# A nanobody interface on a bacterial Ig-like domain

The surface covered by the nanobody was an acidic face of a bacterial Ig-like domain-containing protein from Bacillota, where glutamates surrounded a patch of small side chains on neighbouring strands.

Target sequence: MNDFEGVSMSVVEESISKTGVTVVIENDSEKEMEYGESYALEKKINGRWYKVPIILKGNHGFEAIAYTVPPSSAVEWKTSWNGLYGTLKNGEYRIVKDVMDFREAGDYDKYNLAAEFEINE

Starting nanobody: QVQLAESGGGLVQAGGSLRLSCAASGRISDLHVMGWFRQAPGKERDFVAGIFIKSDYTYYADSVKGRFTITRDNYKNTLYLQMDSLKPEDTAVYYCKGRPRGGSFYSGNSVWGQGTLVTVSS

Backbone model:
Amino acid sequence: MNDFEGVSMSVVEESISKTGVTVVIENDSEKEMEYGESYALEKKINGRWYKVPIILKGNHGFEAIAYTVPPSSAVEWKTSWNGLYGTLKNGEYRIVKDVMDFREAGDYDKYNLAAEFEINE
Amino acid sequence: QVQLAESGGGLVQAGGSLRLSCAASGRISDLHVMGWFRQAPGKERDFVAGIFIKSDYTYYADSVKGRFTITRDNYKNTLYLQMDSLKPEDTAVYYCKGRPRGGSFYSGNSVWGQGTLVTVSS
């Protein structure tokens, strides 16, 4: 978790809601990285992280869209999870995204970024 | 712990400009995010602008986008807010905020300045 040297993800505090958040991905590495629309939410309960239950029935997927974060740059990514996770309760959460050190098809390394936030409305 | 002090507030005519400064007692390069907030009489404190210190990524409230610019100077340990095209509704006490790196909760680790008053007259 947070295993890409020089790359971090953070929540824009002012964007936090029970139904969504905006994150900023900062790439202070020399590598071009990619990320997509996929993410997961986890809730901290008694010091442990648990997956937030998906309320959508059946299997679901994310769009197969890739975005690029050039070296020495930052990007914003926004999500609304209302349809997938519903309206969240108060608590401590983190959003988790896979990111890739993409060089070419079949030649990339996969990493996980996490950003913590709190809902206390 | 870093301490913050705002300056540069005052009385200005509508359509005018003003630059606020936020001097830090420690290195702002040790902070994760800095920002400006404002509180009008009888209202809650509202977000104005923020900056991620490492990347210089900036973001703004819709009400000030295009008129206000947040910047920083690591050498002077100072955060700035350039306010252009000021309106009477921009009248408020303006606060500087810094958030250190790390921790489990964003709100518990923040530091605030004491505020500087901006009054915009018509």

All structures and outcomes here reflect a prediction model's assessment of the interface, not laboratory measurements. Numbering is sequential along each chain and follows no antibody scheme.

At the start, the binder's CDR2 lay across target Val12, Val24 and Glu26, while CDR3 reached target Glu13, Glu116 and Phe117. Framework residues Phe37 and Phe47 rested against target Glu14. Each variant was made from the best design so far, called the parent, and only improvements were carried forward.

## The central strands and the CDR2 aromatics

Variant 1 changed phenylalanine 52 to threonine and tyrosine 106 to phenylalanine, and was a much poorer predicted binder. The parent's Phe52 covered target Ser10, Val12, Val24 and Glu26, and its Tyr106 lay against Glu116 and Phe117. The variant could not be placed reliably. Threonine may have been too small for the central patch, although neither mutation was tested alone.

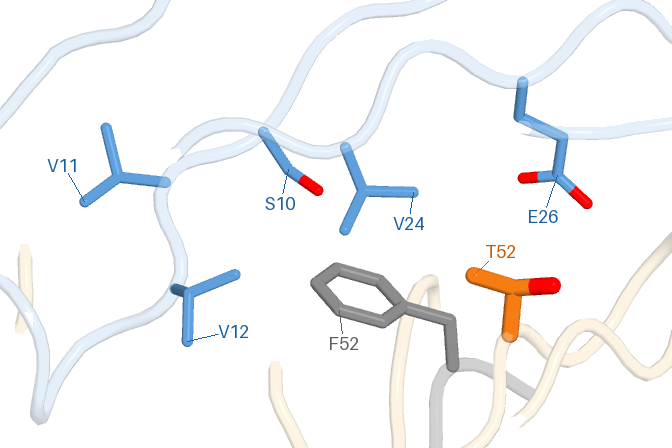
Phenylalanine 52 to threonine beside target Ser10, Val12, Val24 and Glu26, with the old side chain gray, the new one orange and the target blue. In every panel, a dashed line is a polar contact in that particular model; only those that persist from model to model count as bonds in the text.

Variant 2 combined tyrosines 57 and 59 to phenylalanine, lysine 97 to arginine and arginine 99 to lysine. Predicted affinity was far lower, with no dependable binding geometry. These conservative mutations removed hydroxyls that had hydrogen-bonded to target Glu76 and Glu14, and altered the reach of the charges paired with Glu13.

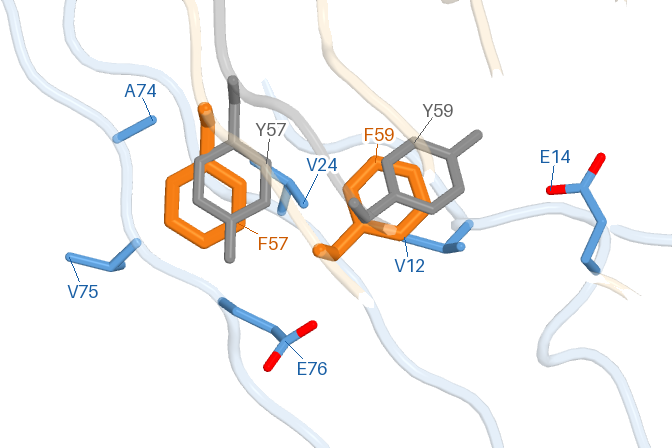
Tyrosines 57 and 59 to phenylalanine, near target Val12, Glu14, Val24 and Glu76.

Tyrosine 57 to arginine and phenylalanine 105 to lysine made variant 3 a much poorer predicted binder. Its placement was uncertain despite the added positive charge. Binder Phe105 had only grazed target Glu118, so the likelier loss was the ring at 57, which had covered target Val24, Ala74 and Glu76.

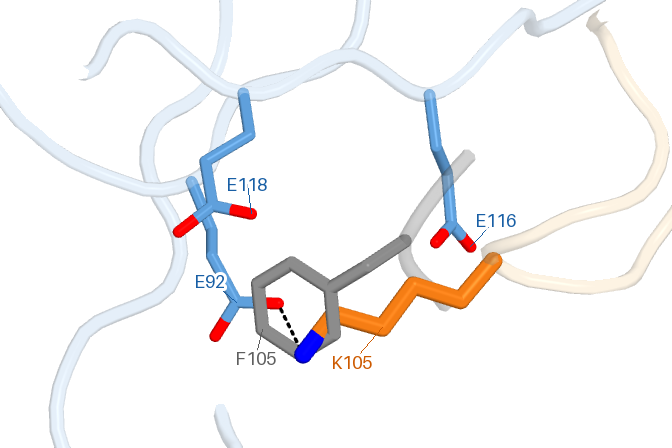
Phenylalanine 105 to lysine, near target Glu92, Glu116 and Glu118.

With tyrosine 57 to histidine and tyrosine 59 to aspartate, variant 4 had far lower predicted affinity. No convincing complex emerged. Histidine offered less hydrophobic surface to target Val24, while aspartate removed a ring from target Val12 and may have repelled Glu14.

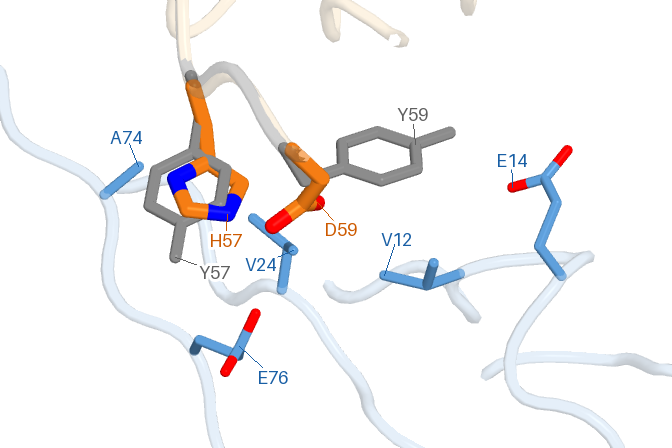
Tyrosine 57 to histidine and tyrosine 59 to aspartate, overlaid on the parent's pose near target Val12, Glu14, Val24 and Glu76.

## CDR3 and the target's C-terminal strand

Variant 5 carried histidine 32 to leucine, arginine 99 to tyrosine, phenylalanine 105 to tyrosine and tyrosine 106 to histidine. Predicted affinity was about unchanged. Position 32 lost its hydrogen bond to target Ser10, and position 99 its salt bridge to Glu13. In possible compensation, binder Tyr105 hydrogen-bonded to the backbone of target Val11, and binder His106 to target Glu92.

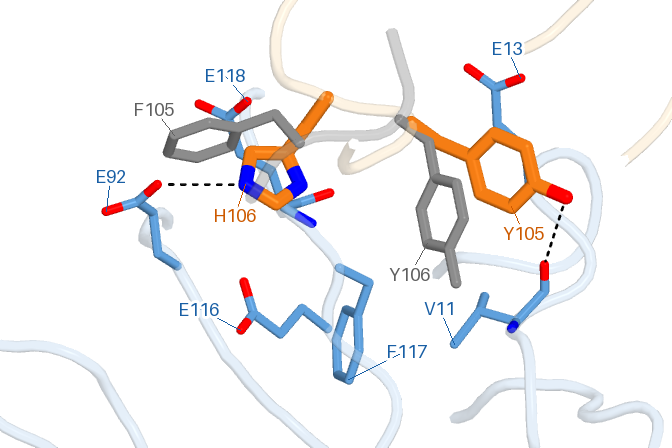
Phenylalanine 105 to tyrosine and tyrosine 106 to histidine near target Val11, Glu13 and Glu92, with the parent overlaid on the new pose.

Variant 6 changed tyrosines 57 and 106 to phenylalanine. It was a better predicted binder and became the parent. Binder Phe57 gave up the hydrogen bond to target Glu76 but kept its packing and added Val75, while binder Phe106 stayed on target Phe117 and left Glu116. Less polar rings may have suited these hydrophobic partners, though the gain could not be assigned to either mutation.

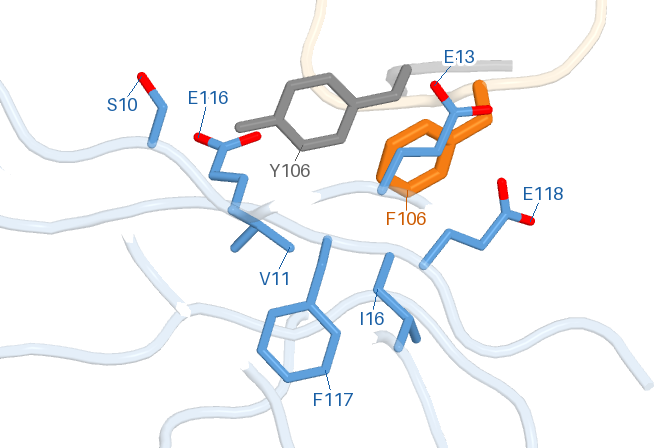
Tyrosine 106 to phenylalanine, near target Glu116, Phe117 and Glu118.

In variant 7, serine 55 to valine, phenylalanine 57 to isoleucine, phenylalanine 105 to asparagine and phenylalanine 106 to arginine gave far lower predicted affinity. Valine lacked the hydroxyl that serine had offered target Glu26, and the rings against target Val24, Phe117 and Glu118 were gone. Any of these losses might explain why no reliable complex was modelled.

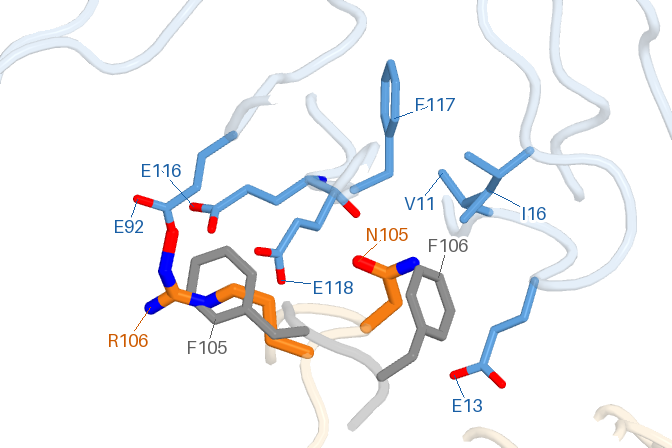
Phenylalanine 105 to asparagine and phenylalanine 106 to arginine, near target Phe117 and Glu118.

Variant 8 introduced lysine 54 to arginine, phenylalanines 57 and 105 to tyrosine and phenylalanine 106 to serine, and was a comparable predicted binder. Binder Arg54 only brushed target Glu26 and Asp28, and Tyr57 packed without regaining its hydrogen bond. Ser106 made no lasting contact, but Tyr105 moved onto target Glu116 and Phe117, perhaps replacing the neighbouring ring.

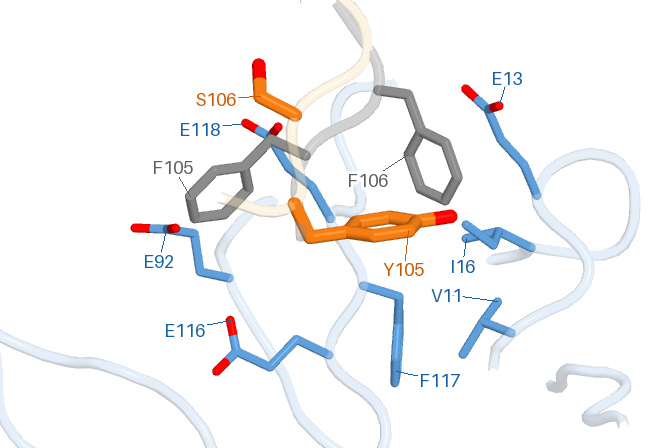
Phenylalanine 105 to tyrosine and phenylalanine 106 to serine, near target Glu116 and Phe117.

Leucine 31 to phenylalanine, proline 100 to leucine, phenylalanine 105 to tyrosine and phenylalanine 106 to serine left the predicted affinity of variant 9 near the parent's. Binder positions 31 and 100 had no steady partner before or after. Ser106 grazed target Glu118, while Tyr105 spread over target Glu13, Ile16 and Glu116 through Glu118, again suggesting that one ring could serve this edge.

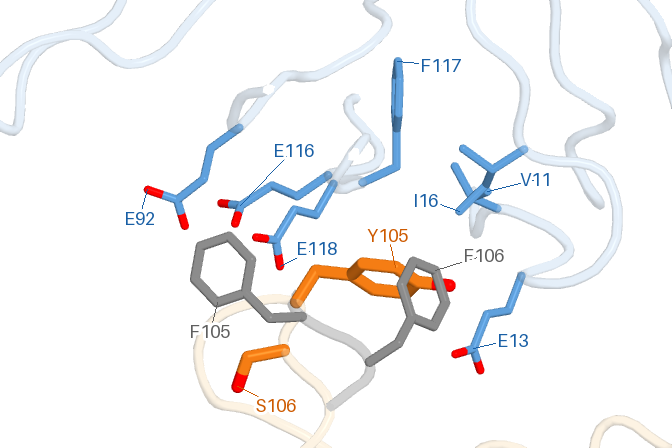
Phenylalanine 105 to tyrosine and phenylalanine 106 to serine, near target Glu13, Ile16 and Phe117.

## The CDR2 and CDR3 sides of the site

Variant 10 combined phenylalanine 52 to tyrosine, tyrosine 59 to asparagine, serine 104 to tyrosine and phenylalanine 106 to tyrosine. It was a far poorer predicted binder, with no well-defined orientation. A hydroxyl at 52 may have fitted badly over the target's valines, and asparagine was probably too short to span target Val12 and Glu14. Position 104, which had skimmed target Glu116, also gained bulk.

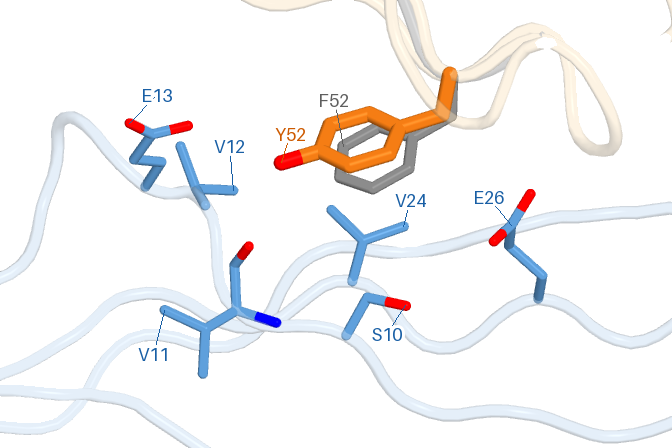
Phenylalanine 52 to tyrosine, overlaid on the parent's pose near target Ser10, Val12, Val24 and Glu26.

For variant 11, phenylalanine 52 to leucine and phenylalanine 57 to tyrosine, predicted affinity was much lower and the pose unresolved. Binder Tyr57 had been accommodated in the starting design and variant 8, which pointed to position 52. Hydrophobicity alone apparently could not replace a flat ring over target Val12 and Val24.

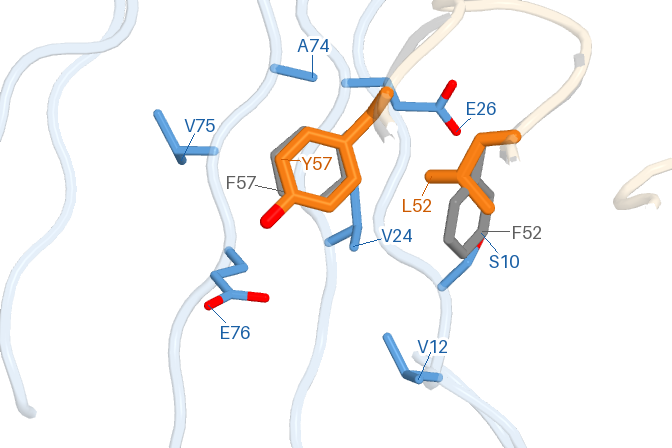
Phenylalanine 52 to leucine and phenylalanine 57 to tyrosine, overlaid on the parent's pose near target Val12, Val24 and Glu76.

Variant 12 carried lysine 54 to threonine, serine 55 to isoleucine, phenylalanine 105 to tyrosine and phenylalanine 106 to serine. It was a much poorer predicted binder and could not be positioned with confidence. The CDR3 pair had been tolerated earlier, so the likelier cause was losing the salt bridge to target Asp28, the hydroxyl directed at Glu26, or both.

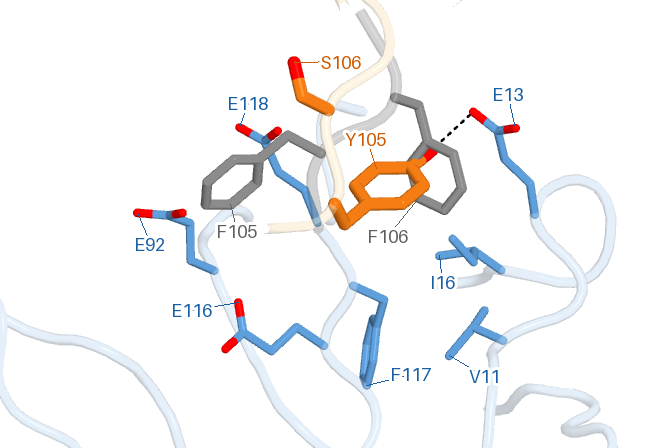
Phenylalanine 105 to tyrosine and phenylalanine 106 to serine, near target Phe117 and Glu118.

Variant 13 introduced lysine 54 to arginine, arginine 101 to lysine, phenylalanine 105 to tyrosine and serine 110 to valine. Predicted affinity was higher, and it became the parent. Binder Arg54 preserved the salt bridge to target Asp28, Tyr105 shifted from target Glu118 to Glu116, and positions 101 and 110 made no stable contact. These small differences did not clearly explain the gain.

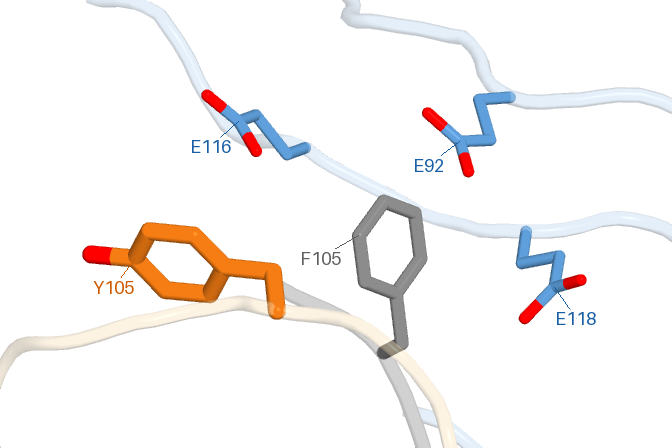
Phenylalanine 105 to tyrosine, near target Glu92, Glu116 and Glu118.

## The outer loop positions and the acidic rim

Leucine 31 to phenylalanine and asparagine 109 to proline made variant 14 a similar predicted binder to its parent. Consistent with this, neither position engaged the target steadily before or after mutation.

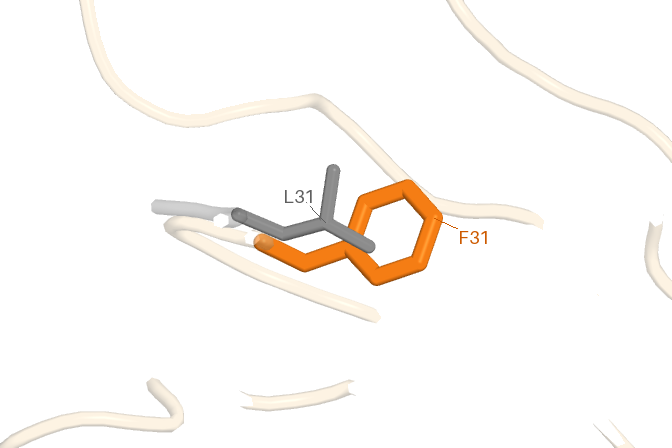
Leucine 31 to phenylalanine, with no target residue near enough to draw.

Variant 15 changed phenylalanine 52 and arginine 54 to asparagine, lysine 97 to histidine and serine 107 to arginine. Predicted affinity was far lower, and no trustworthy pose remained. The binder lost its central ring along with the charges that had paired with target Asp28, Glu13 and Glu14. Arginine at 107, previously a noncontacting position, evidently did not compensate.

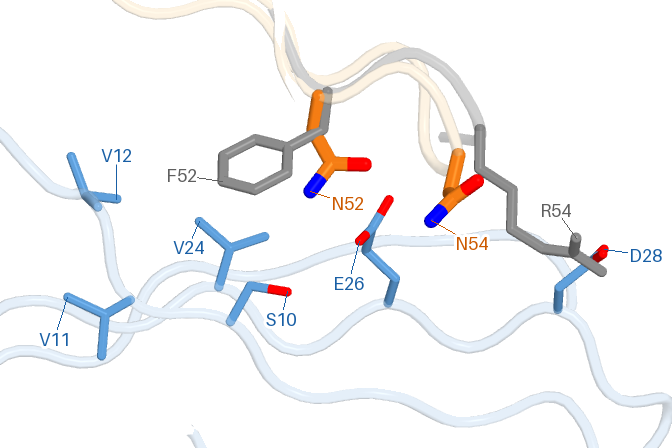
Phenylalanine 52 and arginine 54 to asparagine, overlaid on the parent's pose near target Val12, Val24, Glu26 and Asp28.

With tyrosine 59 to phenylalanine, tyrosine 105 to lysine, phenylalanine 106 to aspartate and serine 107 to phenylalanine, variant 16 was a much poorer predicted binder. Its geometry was uncertain. Aspartate may have been repelled where the parent's Phe106 rested on target Glu92 and Glu118, but the hydroxyl bonded to target Glu14 and the ring against Glu116 were also removed.

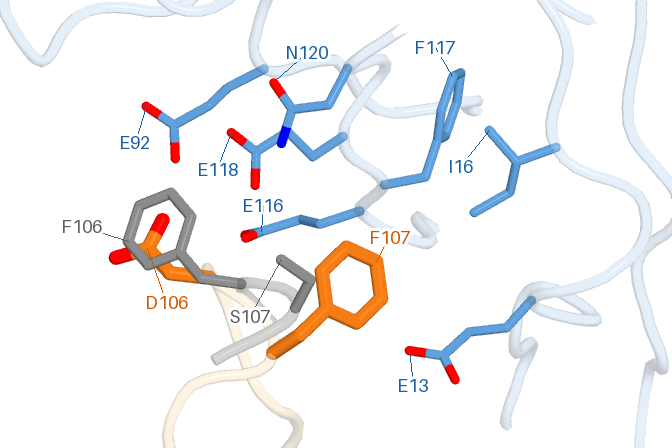
Phenylalanine 106 to aspartate and serine 107 to phenylalanine, near target Glu92, Phe117 and Glu118.

In variant 17, histidine 32 to phenylalanine, serine 55 to tyrosine, arginine 99 to glutamine and valine 110 to asparagine gave much lower predicted affinity, without a credible complex. Variant 5 had withstood losing the same links to target Ser10 and Glu13, albeit with new contacts elsewhere. Crowding of target Glu26 by binder Tyr55 was therefore a plausible contributor.

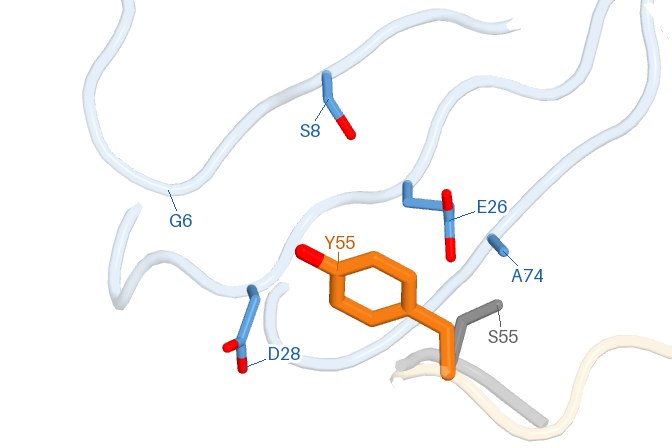
Serine 55 to tyrosine, overlaid on the parent's pose near target Ser8, Glu26 and Asp28.

Variant 18 combined phenylalanine 52 to lysine, tyrosine 59 to arginine, tyrosine 105 to lysine and valine 110 to asparagine. It was a far poorer predicted binder and found no settled placement. Flexible cations replaced rings that had covered target Val12, Val24 and Glu116, suggesting that complementary charge could not substitute for packing.

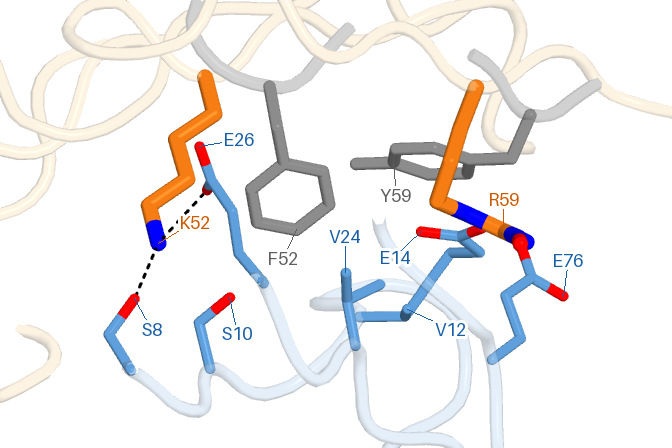
Phenylalanine 52 to lysine and tyrosine 59 to arginine, near target Val12, Glu14, Val24 and Glu26.

## The interface as a whole

Variant 13 was the best design, a better predicted binder than the start, with an interface modelled at moderate confidence. It carried lysine 54 to arginine, tyrosines 57 and 106 to phenylalanine, arginine 101 to lysine, phenylalanine 105 to tyrosine and serine 110 to valine.

Final nanobody: QVQLAESGGGLVQAGGSLRLSCAASGRISDLHVMGWFRQAPGKERDFVAGIFIRSDFTYYADSVKGRFTITRDNYKNTLYLQMDSLKPEDTAVYYCKGRPKGGSYFSGNVVWGQGTLVTVSS

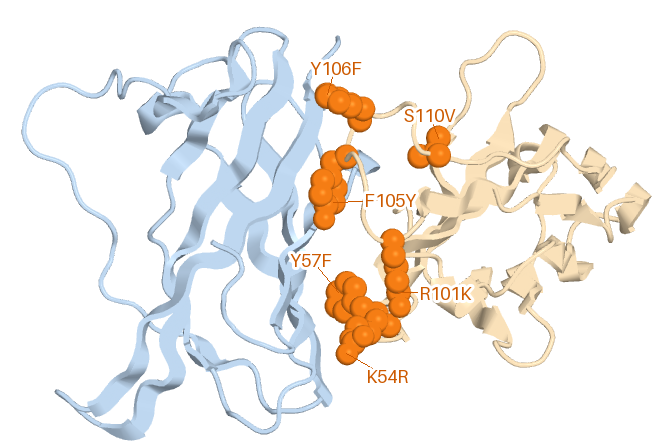
The final complex, with the target pale blue, the binder pale orange and side chains that differ from the start as orange spheres.

The predictions favored binder aromatics over the target's valines: Phe52 at the centre, phenylalanine or tyrosine at 57, and Tyr59 reaching target Glu14. Around them, the favored designs kept a small hydrogen-bond donor, Ser55, at target Glu26, and positive side chains at 54 for target Asp28 and at 97 and 99 for Glu13. CDR3 was more permissive, tolerating serine at 106 alongside Tyr105, although the best design had rings at both positions.

Every variant that altered binder position 52, 55 or 59 was a much poorer predicted binder, though always with other mutations present. The predictions thus argued against disturbing those residues, placing acidic side chains beside the target's glutamates, or trading interface rings for positive charge.